Scientist: A tryptophan sits among the polar side chains of this helical site on an HxlR-family transcriptional regulator. The target sequence is MDDIKDKYNTSIELALELIGGKWKMIILWHLSKGTKRFNELRKLLPNITQKMLTQQLRELEKDKLITRKVYAEVPPRVEYSSTKLGDDLQNILIDISKWSNEYAEIHNIEIENY

Our starting antibody Fv, numbered sequentially along each chain, is VH: EVQLVESGGGLVQPGGSLRLSCAASGFTNKNQRTHWVRQAPGKGLEWVGWISPKNGSTDYADSVKGRFTISADTSKNTAYLQMNSLRAEDTAVYYCARGDIDLEYWGQGTLVTVSS VL: DIQMTQSPSSLSASVGDRVTITCRASQDIRGWLAWYQQKPGKAPKLLIYSASSLQSGVPSRFSGSGSGTDFTLTISSLQPEDFATYYCQQQLTDRFTFGQGTKVEIK

A model of the two together, with the target as the first chain:
């Protein structure tokens, strides 16, 4: 995805670059619950392709919202974790979730998992 | 206004059974789990278990697993806690509660006393 | 399951005092912690979620802080209506666990 620019018209536009799109907030939601391996994330995000998940994780790492750690094992174990900066988003993500649940209540939308 | 009301508490002998009900009113959100939380006299809160209204899945605290069963009747907006093989340590006020990541809504509780 | 340990188990304080209650998790729960208030004969009431977010309708004298394993609930100026028992709850897993409670008595 595109690099973060030096200037944005609004702070919301920066937020969209950092955590916008279909997958980034969902990845951050799951990583706010603890460290995950690539295949664990794939199972938590059904319908994401391996190529798309790789790209999303690369962008989140580049933006310093997550870290990637490789353990020297045979075969290598790769883990992803939320950074302090990524963890600062937890209260925001929870408030979005609470707002979305209220929206779902009003509009009779089913939510499978919380 | 949303409300949760527990019923069915009472005195029961050890080894006996009791069924509690949790009637929900004013909720339009059908996605939230219903939790049971109990509190022994003078003691703290203990999570008992939950049921998902969508698919009927459940989970239980180890202290009650195999003895307690949570069920729901979505047509009546009511969840149930079936308690079997009751022991003295099951004596508590039983609350039902609803929420996603925390318990925002609570009933007022129903007392279950297990005594000979 | 994640064990939650509160300290102190009880305390006495005067109206106007600053009160601090701590909660320790047996493992890293990041910011996934809630606080509840329970008055005698009443159901618990949610005060704080996500370690520091104040539930709607809760007075601003209540605040929460912490991450990882160590968390704090603070009442900046204790009021007579704050006589209650306070519980923490980990929100990390859907197998909820509570601290044993902290009873706050008004002197």
């Amino acid at each position: 995805m595109d690099d973060i620019k030096d200037k944005y018209n609004t702070s919301i536009e920066l937020a969209l670059e950092l955590i916008g799109g279909k997958w980034k907030m969902i990845i951050l939601w799951h990583l706010s619950k603890g460290t995950k391996r690539f295949n664990e994330l794939r199972k938590l995000l059904p319908n994401i392709t391996q190529k798309m998940l790789t790209q999303q994780l690369r962008e989140l790492e580049k933006d310093k919202l997550i870290t990637r750690k490789v353990y020297a094992e045979v075969p290598p174990r790769v883990e992803y974790s939320s950074t302090k900066l990524g963890d600062d988003l937890q209260n925001i993500l929870i408030d979005i979730s609470k707002w979305s649940n209220e929206y779902a209540e009003i509009h009779n939308i089913e939510i499978e998992n919380y | 206004e949303v409300q949760l009301v527990e019923s069915g508490g009472g005195l029961v002998q050890p080894g006996g059974s009791l069924r509690l009900s949790c009637a929900a009113s004013g909720f339009t959100n059908k996605n939230q789990r219903t939790h049971w939380v109990r509190q022994a006299p003078g003691k703290g809160l203990e999570w008992v278990g939950w049921i998902s209204p969508k698919n009927g899945s459940t989970d239980y605290a180890d202290s009650v697993k195999g003895r307690f069963t949570i069920s729901a009747d979505t047509s009546k907006n009511t969840a149930y806690l079936q308690m079997n093989s009751l022991r003295a340590e099951d004596t508590a006020v039983y609350y039902c509660a609803r929420g996603d990541i925390d318990l925002e809504y609570w009933g007022q509780g129903t007392l279950v006393t297990v005594s000979s | 399951d994640i064990q939650m340990t509160q300290s102190p188990s009880s305390l006495s304080a005067s109206v106007g005092d600053r009160v601090t209650i701590t909660c320790r998790a047996s493992q890293d729960i990041r910011g996934w912690l809630a606080w509840y208030q329970q008055k005698p004969g009443k159901a618990p009431k949610l005060l704080i979620y996500s370690a520091s977010s104040l539930q709607s309708g809760v007075p601003s004298r209540f605040s929460g802080s912490g991450s990882g394993t160590d968390f704090t609930l603070t009442i900046s100026s204790l009021q007579p209506e704050d006589f209650a028992t306070y519980y923490c709850q980990q929100q990390l897993t859907d197998r909820f666990t509570f601290g044993q409670g902290t009873k706050v008595e008004i002197k």

Colleague: Every structure and outcome here comes from modelling, with no experimental test behind it.

Scientist: What happens with heavy-chain N29K and light-chain Y49E?

Colleague: Computed binding drops sharply. Heavy-chain Asn29 originally rests against target Glu105, while light-chain Tyr49, a framework residue, lies against target Ile94 and Lys98 and hydrogen-bonds to Asp95. Glutamate might repel Asp95, but the variant has no reliable pose to check.

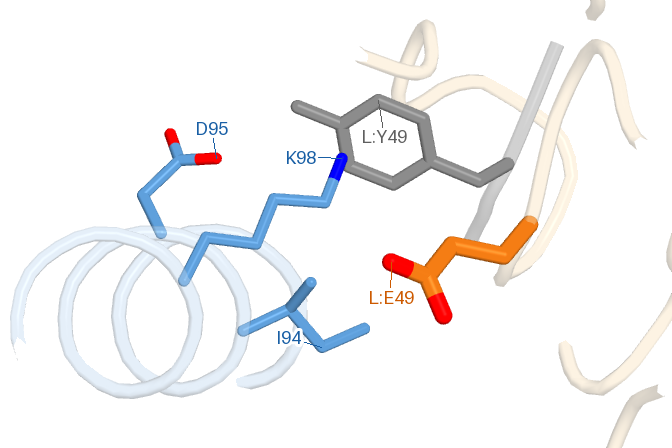
Light-chain Y49E is shown near target Ile94, Asp95 and Lys98, with the old side chain gray, the new orange and target residues blue. Here and below, any dashes link polar atoms that lie close in one sampled model; only those that persist from model to model count as bonds in the text.

Scientist: And light-chain R30S with Y49F?

Colleague: That ranks far worse, with placement uncertain. In CDR-L1, Arg30 forms a salt bridge with target Asp87 and hydrogen-bonds to the Ser32 backbone. Serine lacks its charge and reach, and phenylalanine lacks the hydroxyl that meets Asp95. Either could matter.

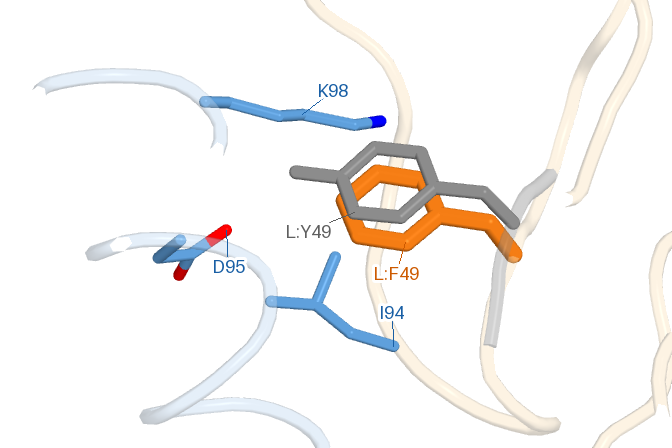
Light-chain Y49F appears beside target Ile94, Asp95 and Lys98.

Scientist: What about light-chain R30L and W32H?

Colleague: The predicted loss is large. Light-chain Trp32 spreads across target Trp29, Ser32, Lys33, Gln90 and Ile94. Histidine probably covers less, and leucine cannot form a salt bridge, though no dependable pose confirms this.

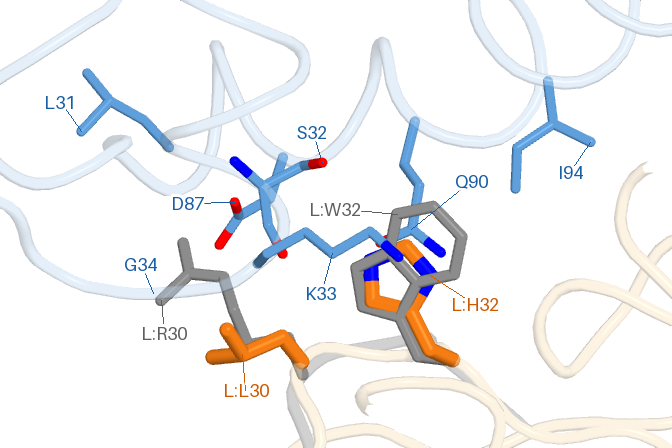
Light-chain W32H and R30L are laid onto the earlier pose near target Ser32, Lys33 and Asp87.

Scientist: How do heavy-chain R33K and light-chain S50E fare?

Colleague: They rank much worse, leaving the pose unresolved. Heavy-chain Arg33 has no stable contact to lose, whereas Ser50, in CDR-L2, hydrogen-bonds to target Gln90 and Asn91. Burying a negative charge there could be costly.

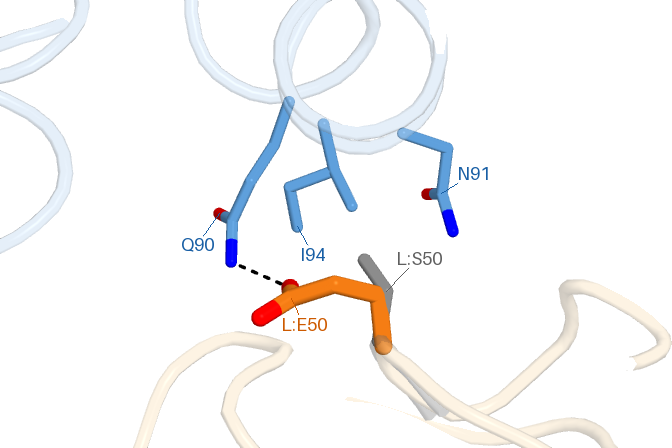
Light-chain S50E is drawn with target Gln90, Asn91 and Ile94.

Scientist: Suppose the light chain takes R30T and L92V.

Colleague: We expect a weaker binder, without a trustworthy pose. Threonine gives up the charge that pairs with target Asp87, and valine may fall short of Lys33, which Leu92 in CDR-L3 touches.

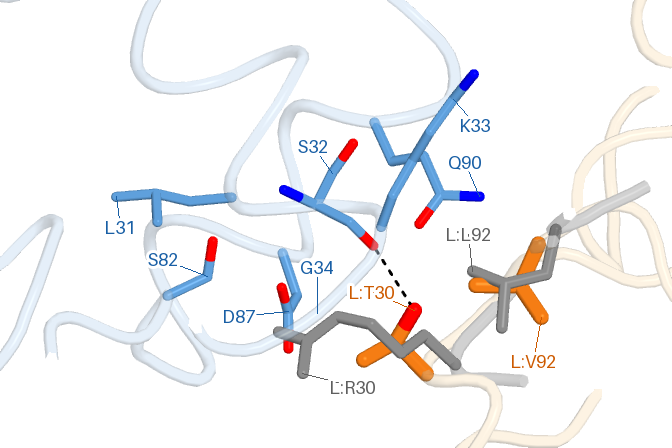
Light-chain R30T and L92V appear near target Ser32, Lys33 and Asp87.

Scientist: What comes of heavy-chain D100I with light-chain S50L?

Colleague: Computed binding falls steeply. Asp100, in CDR-H3, sits against target Tyr114, and Ser50 supplies side-chain hydrogen bonds that leucine cannot. Both positions turn hydrophobic, but their new contacts are unclear.

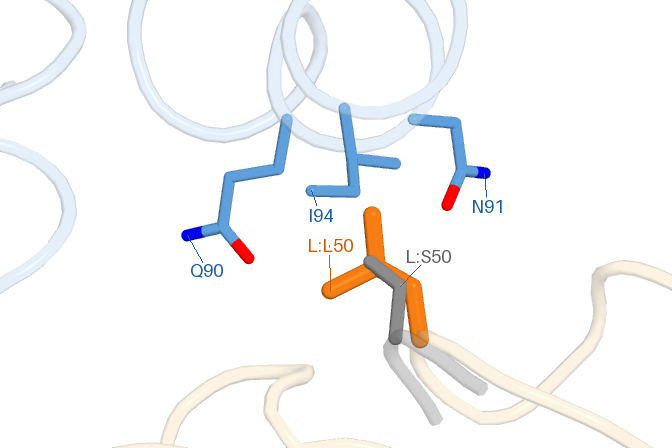
Light-chain S50L is shown beside target Gln90, Asn91 and Ile94.

Scientist: And light-chain S50L paired with heavy-chain N31S?

Colleague: That ranks worse, with no settled pose. Asn31, in CDR-H1, hydrogen-bonds to the backbone of target Ile109 and Ile111, which serine may be too short to reach. Leucine at 50 accompanies both losses, but never alone.

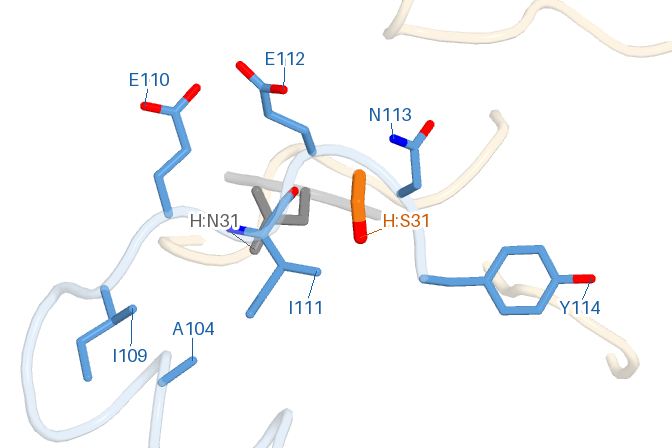
Heavy-chain N31S appears with target Ile109, Glu110 and Ile111.

Scientist: What do heavy-chain R33Y and I101H do?

Colleague: The ranking hardly moves. Tyr33 gains contact with target Tyr114, and His101 touches Trp29 and Tyr114 besides the Ile94 that isoleucine meets. Light-chain Ser50 loses a hydrogen bond to Asn91, perhaps offsetting this. The starting design remains the current lead.

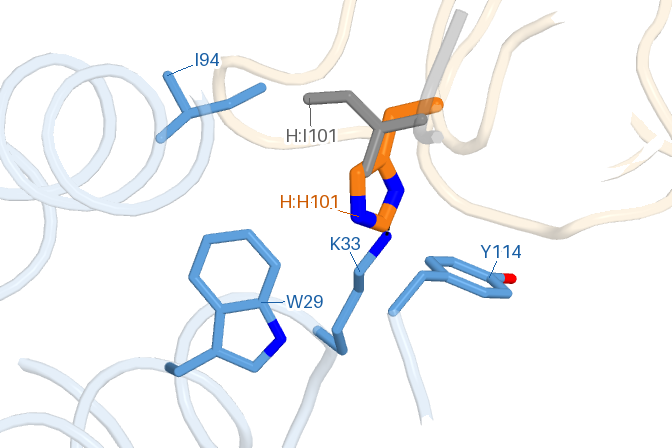
Heavy-chain I101H is drawn among target Trp29, Ile94 and Tyr114.

Scientist: How about light-chain Y49R and S53L?

Colleague: They bring a predicted loss and an uncertain pose. Arginine could in principle pair with target Asp95, but it removes the ring lying on Ile94 and brings positive charge near Lys98. Leucine cannot keep Ser53's hydrogen bond to target Asn91.

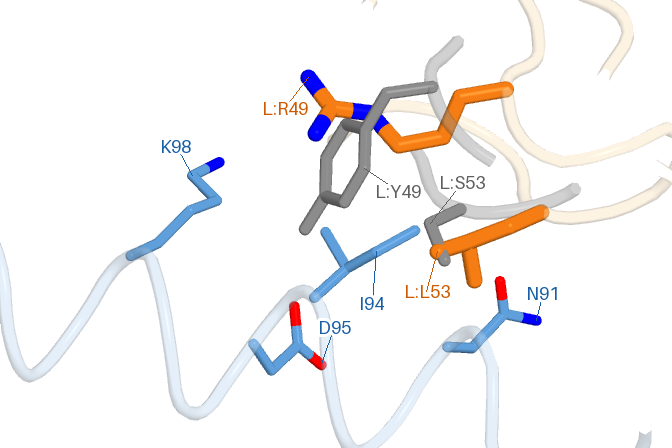
Light-chain Y49R and S53L appear near target Asn91, Ile94, Asp95 and Lys98.

Scientist: And light-chain S53R with Q91Y?

Colleague: Computed binding goes down. Light-chain Ser53 bonds to target Asn91, while light-chain Gln91 only grazes target Lys33. The larger replacements might crowd the interface, but no pose is firm enough to tell.

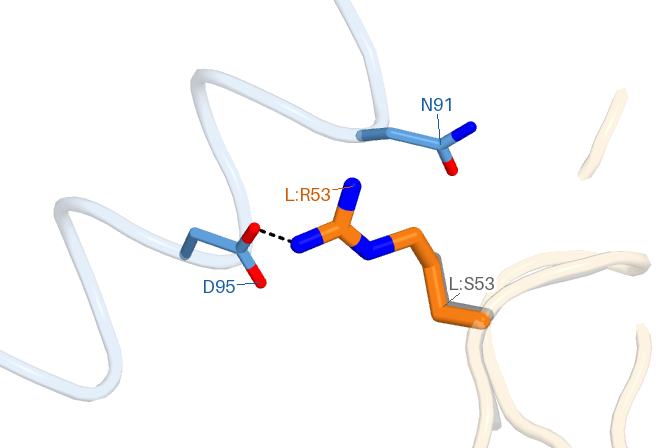
Light-chain S53R is shown with target Asn91 and Asp95.

Scientist: Where do heavy-chain S52D and D102L land?

Colleague: About level with the current lead, which stays. Position 52 makes no lasting contact either way. Leu102 trades a salt bridge with target Lys98 for packing against Ile94 and Lys98, while heavy-chain Ile101 loses touch with Ile94. Hydrophobic contact seems redistributed rather than added.

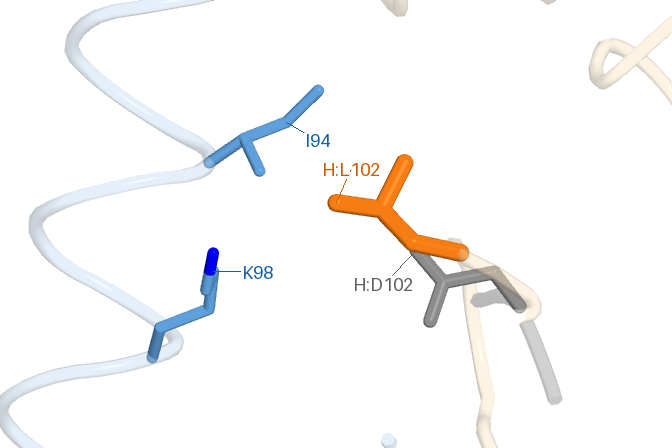
Heavy-chain D102L appears beside target Ile94 and Lys98.

Scientist: What follows from heavy-chain T28S and light-chain Y49W?

Colleague: A much weaker binder is expected, with no convincing pose. Heavy-chain Thr28 hydrogen-bonds to target Glu105, and serine keeps the necessary hydroxyl. Tryptophan is bulkier than tyrosine and lacks its hydroxyl for Asp95, making it the likelier suspect.

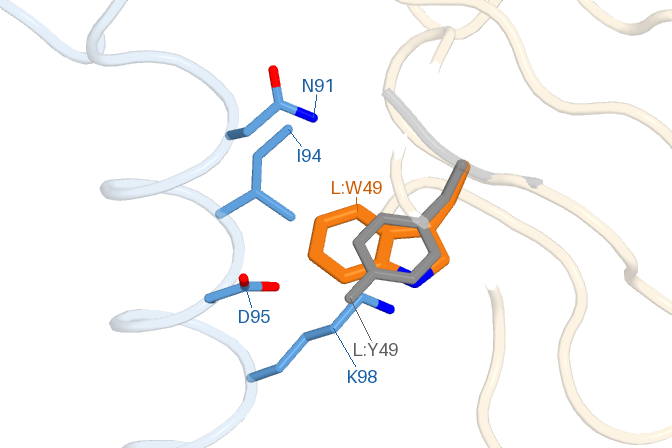
Light-chain Y49W is laid onto the earlier pose near target Ile94, Asp95 and Lys98.

Scientist: What about light-chain S50Y and L92F?

Colleague: Computed binding rises sharply, and this becomes the current lead. Tyr50 gives up serine's side-chain hydrogen bonds but lies across target Gln90, Asn91 and Ile94, keeping its backbone bond to Asn91. Phe92 rests on target Lys33, as leucine does. Light-chain Arg30 gains a bond to target Ser82, while light-chain Gly31 loses one to Gln90. Broad rings plausibly cover these surfaces better, though neither mutation earns the credit alone.

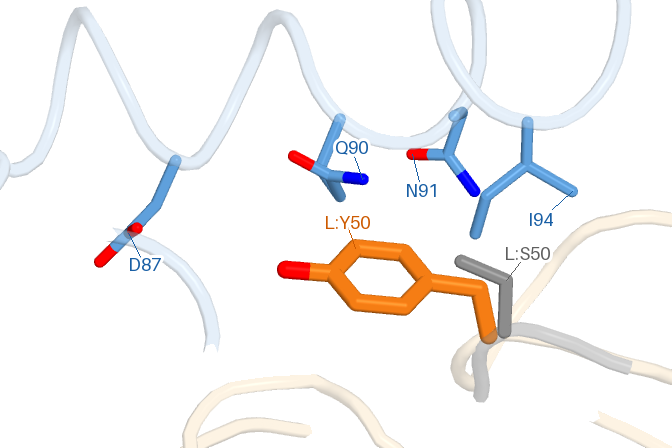
Light-chain S50Y is drawn with target Asp87, Gln90, Asn91 and Ile94.

Scientist: And adding heavy-chain N29L and Q32H?

Colleague: That gives a predicted gain, so both mutations join the current lead. Asn29 by now only brushes the target, and Leu29 makes no steady contact. His32 hydrogen-bonds to target Glu105, where glutamine has no regular partner, and heavy-chain Lys54 gains a salt bridge with Glu110. These additions may outweigh the lost bonds from heavy-chain Asn31 to target Ile111 and light-chain Tyr50 to target Asn91.

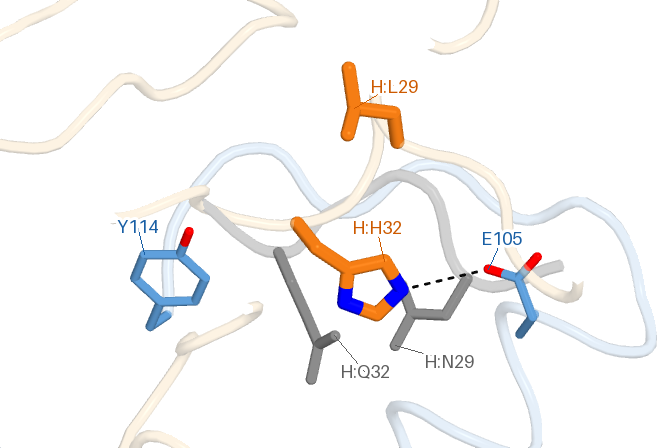
Heavy-chain N29L and Q32H appear near target Glu105 and Tyr114, with the old binder laid onto the new pose.

Scientist: How does heavy-chain D100S with light-chain W32F compare?

Colleague: It ranks far worse. Ser100 still touches target Tyr114, but Phe32 loses tryptophan's contacts with target Trp29 and Ile94 and its hydrogen bond to the Ser32 backbone. That suggests the indole's breadth and NH both count.

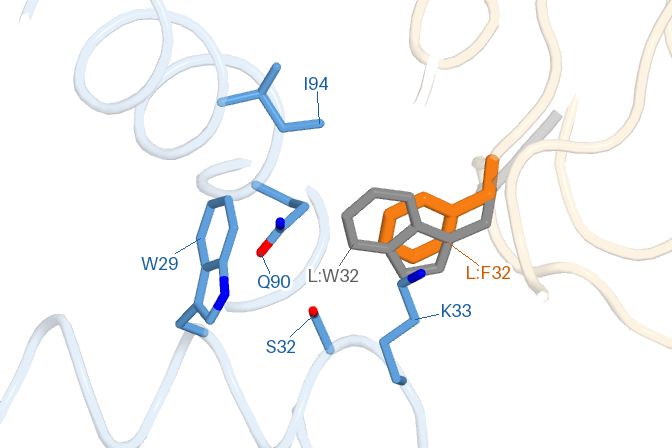
Light-chain W32F is shown among target Trp29, Ser32, Lys33, Gln90 and Ile94.

Scientist: What happens with light-chain Y49N and F92D?

Colleague: There is a large predicted loss. Asn49 scarcely reaches target Ile94 and Lys98 and drops the Asp95 bond. Asp92 loses hold of target Lys33 despite their opposite charges, suggesting that this lysine is better met by packing along its carbon chain.

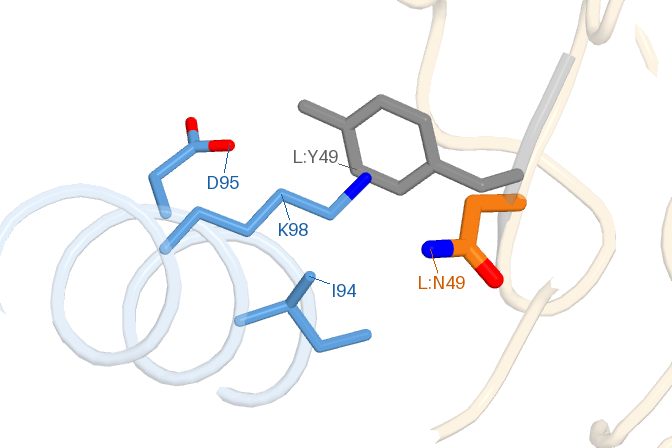
Light-chain Y49N appears beside target Ile94, Asp95 and Lys98.

Scientist: And heavy-chain S52T with light-chain Y50R?

Colleague: Computed binding goes down. Heavy-chain position 52 goes from grazing target Tyr114 to no stable contact. Arg50 keeps tyrosine's packing partners and adds a salt bridge with target Asp87, but light-chain Trp32 loses target Trp29. Arginine may disturb its neighbors, though the contacts don't fully explain the result.

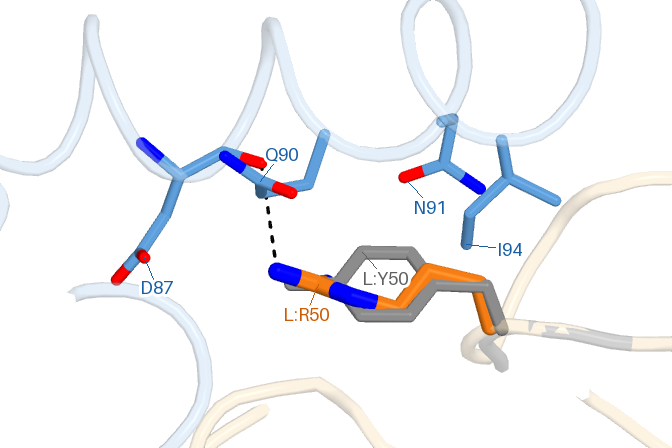
Light-chain Y50R is drawn with target Asp87, Gln90, Asn91 and Ile94.

Scientist: Which design comes out best overall?

Colleague: The one carrying light-chain S50Y and L92F with heavy-chain N29L and Q32H. It ranks far better than the start, with moderate confidence in the predicted interface. Its sequence is VH: EVQLVESGGGLVQPGGSLRLSCAASGFTLKNHRTHWVRQAPGKGLEWVGWISPKNGSTDYADSVKGRFTISADTSKNTAYLQMNSLRAEDTAVYYCARGDIDLEYWGQGTLVTVSS VL: DIQMTQSPSSLSASVGDRVTITCRASQDIRGWLAWYQQKPGKAPKLLIYYASSLQSGVPSRFSGSGSGTDFTLTISSLQPEDFATYYCQQQFTDRFTFGQGTKVEIK

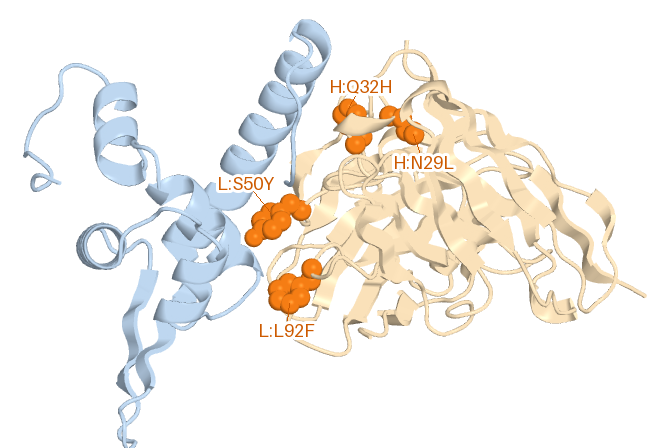
The final complex shows the target in pale blue, the binder in pale orange and side chains differing from the start as orange spheres.

Scientist: So what does this target want from a binder?

Colleague: The predictions favor light-chain aromatics: Trp32 reaching target Trp29 and Ile94, Tyr49 covering Ile94 and Lys98 while bonding to Asp95, Tyr50 across Gln90 and Asn91, and Phe92 against Lys33. Around them, they favor light-chain Arg30 pairing with target Asp87, heavy-chain Thr28 and His32 hydrogen-bonding to target Glu105, and heavy-chain Lys54 meeting target Glu110. Heavy-chain positions 101 and 102 look more tolerant.

Every trial pairs two mutations, so individual effects remain inferences. Still, the predictions argue against replacing light-chain Arg30 or Tyr49, shrinking light-chain Trp32, or putting charges at light-chain positions 50 and 92, even where a salt bridge looks available.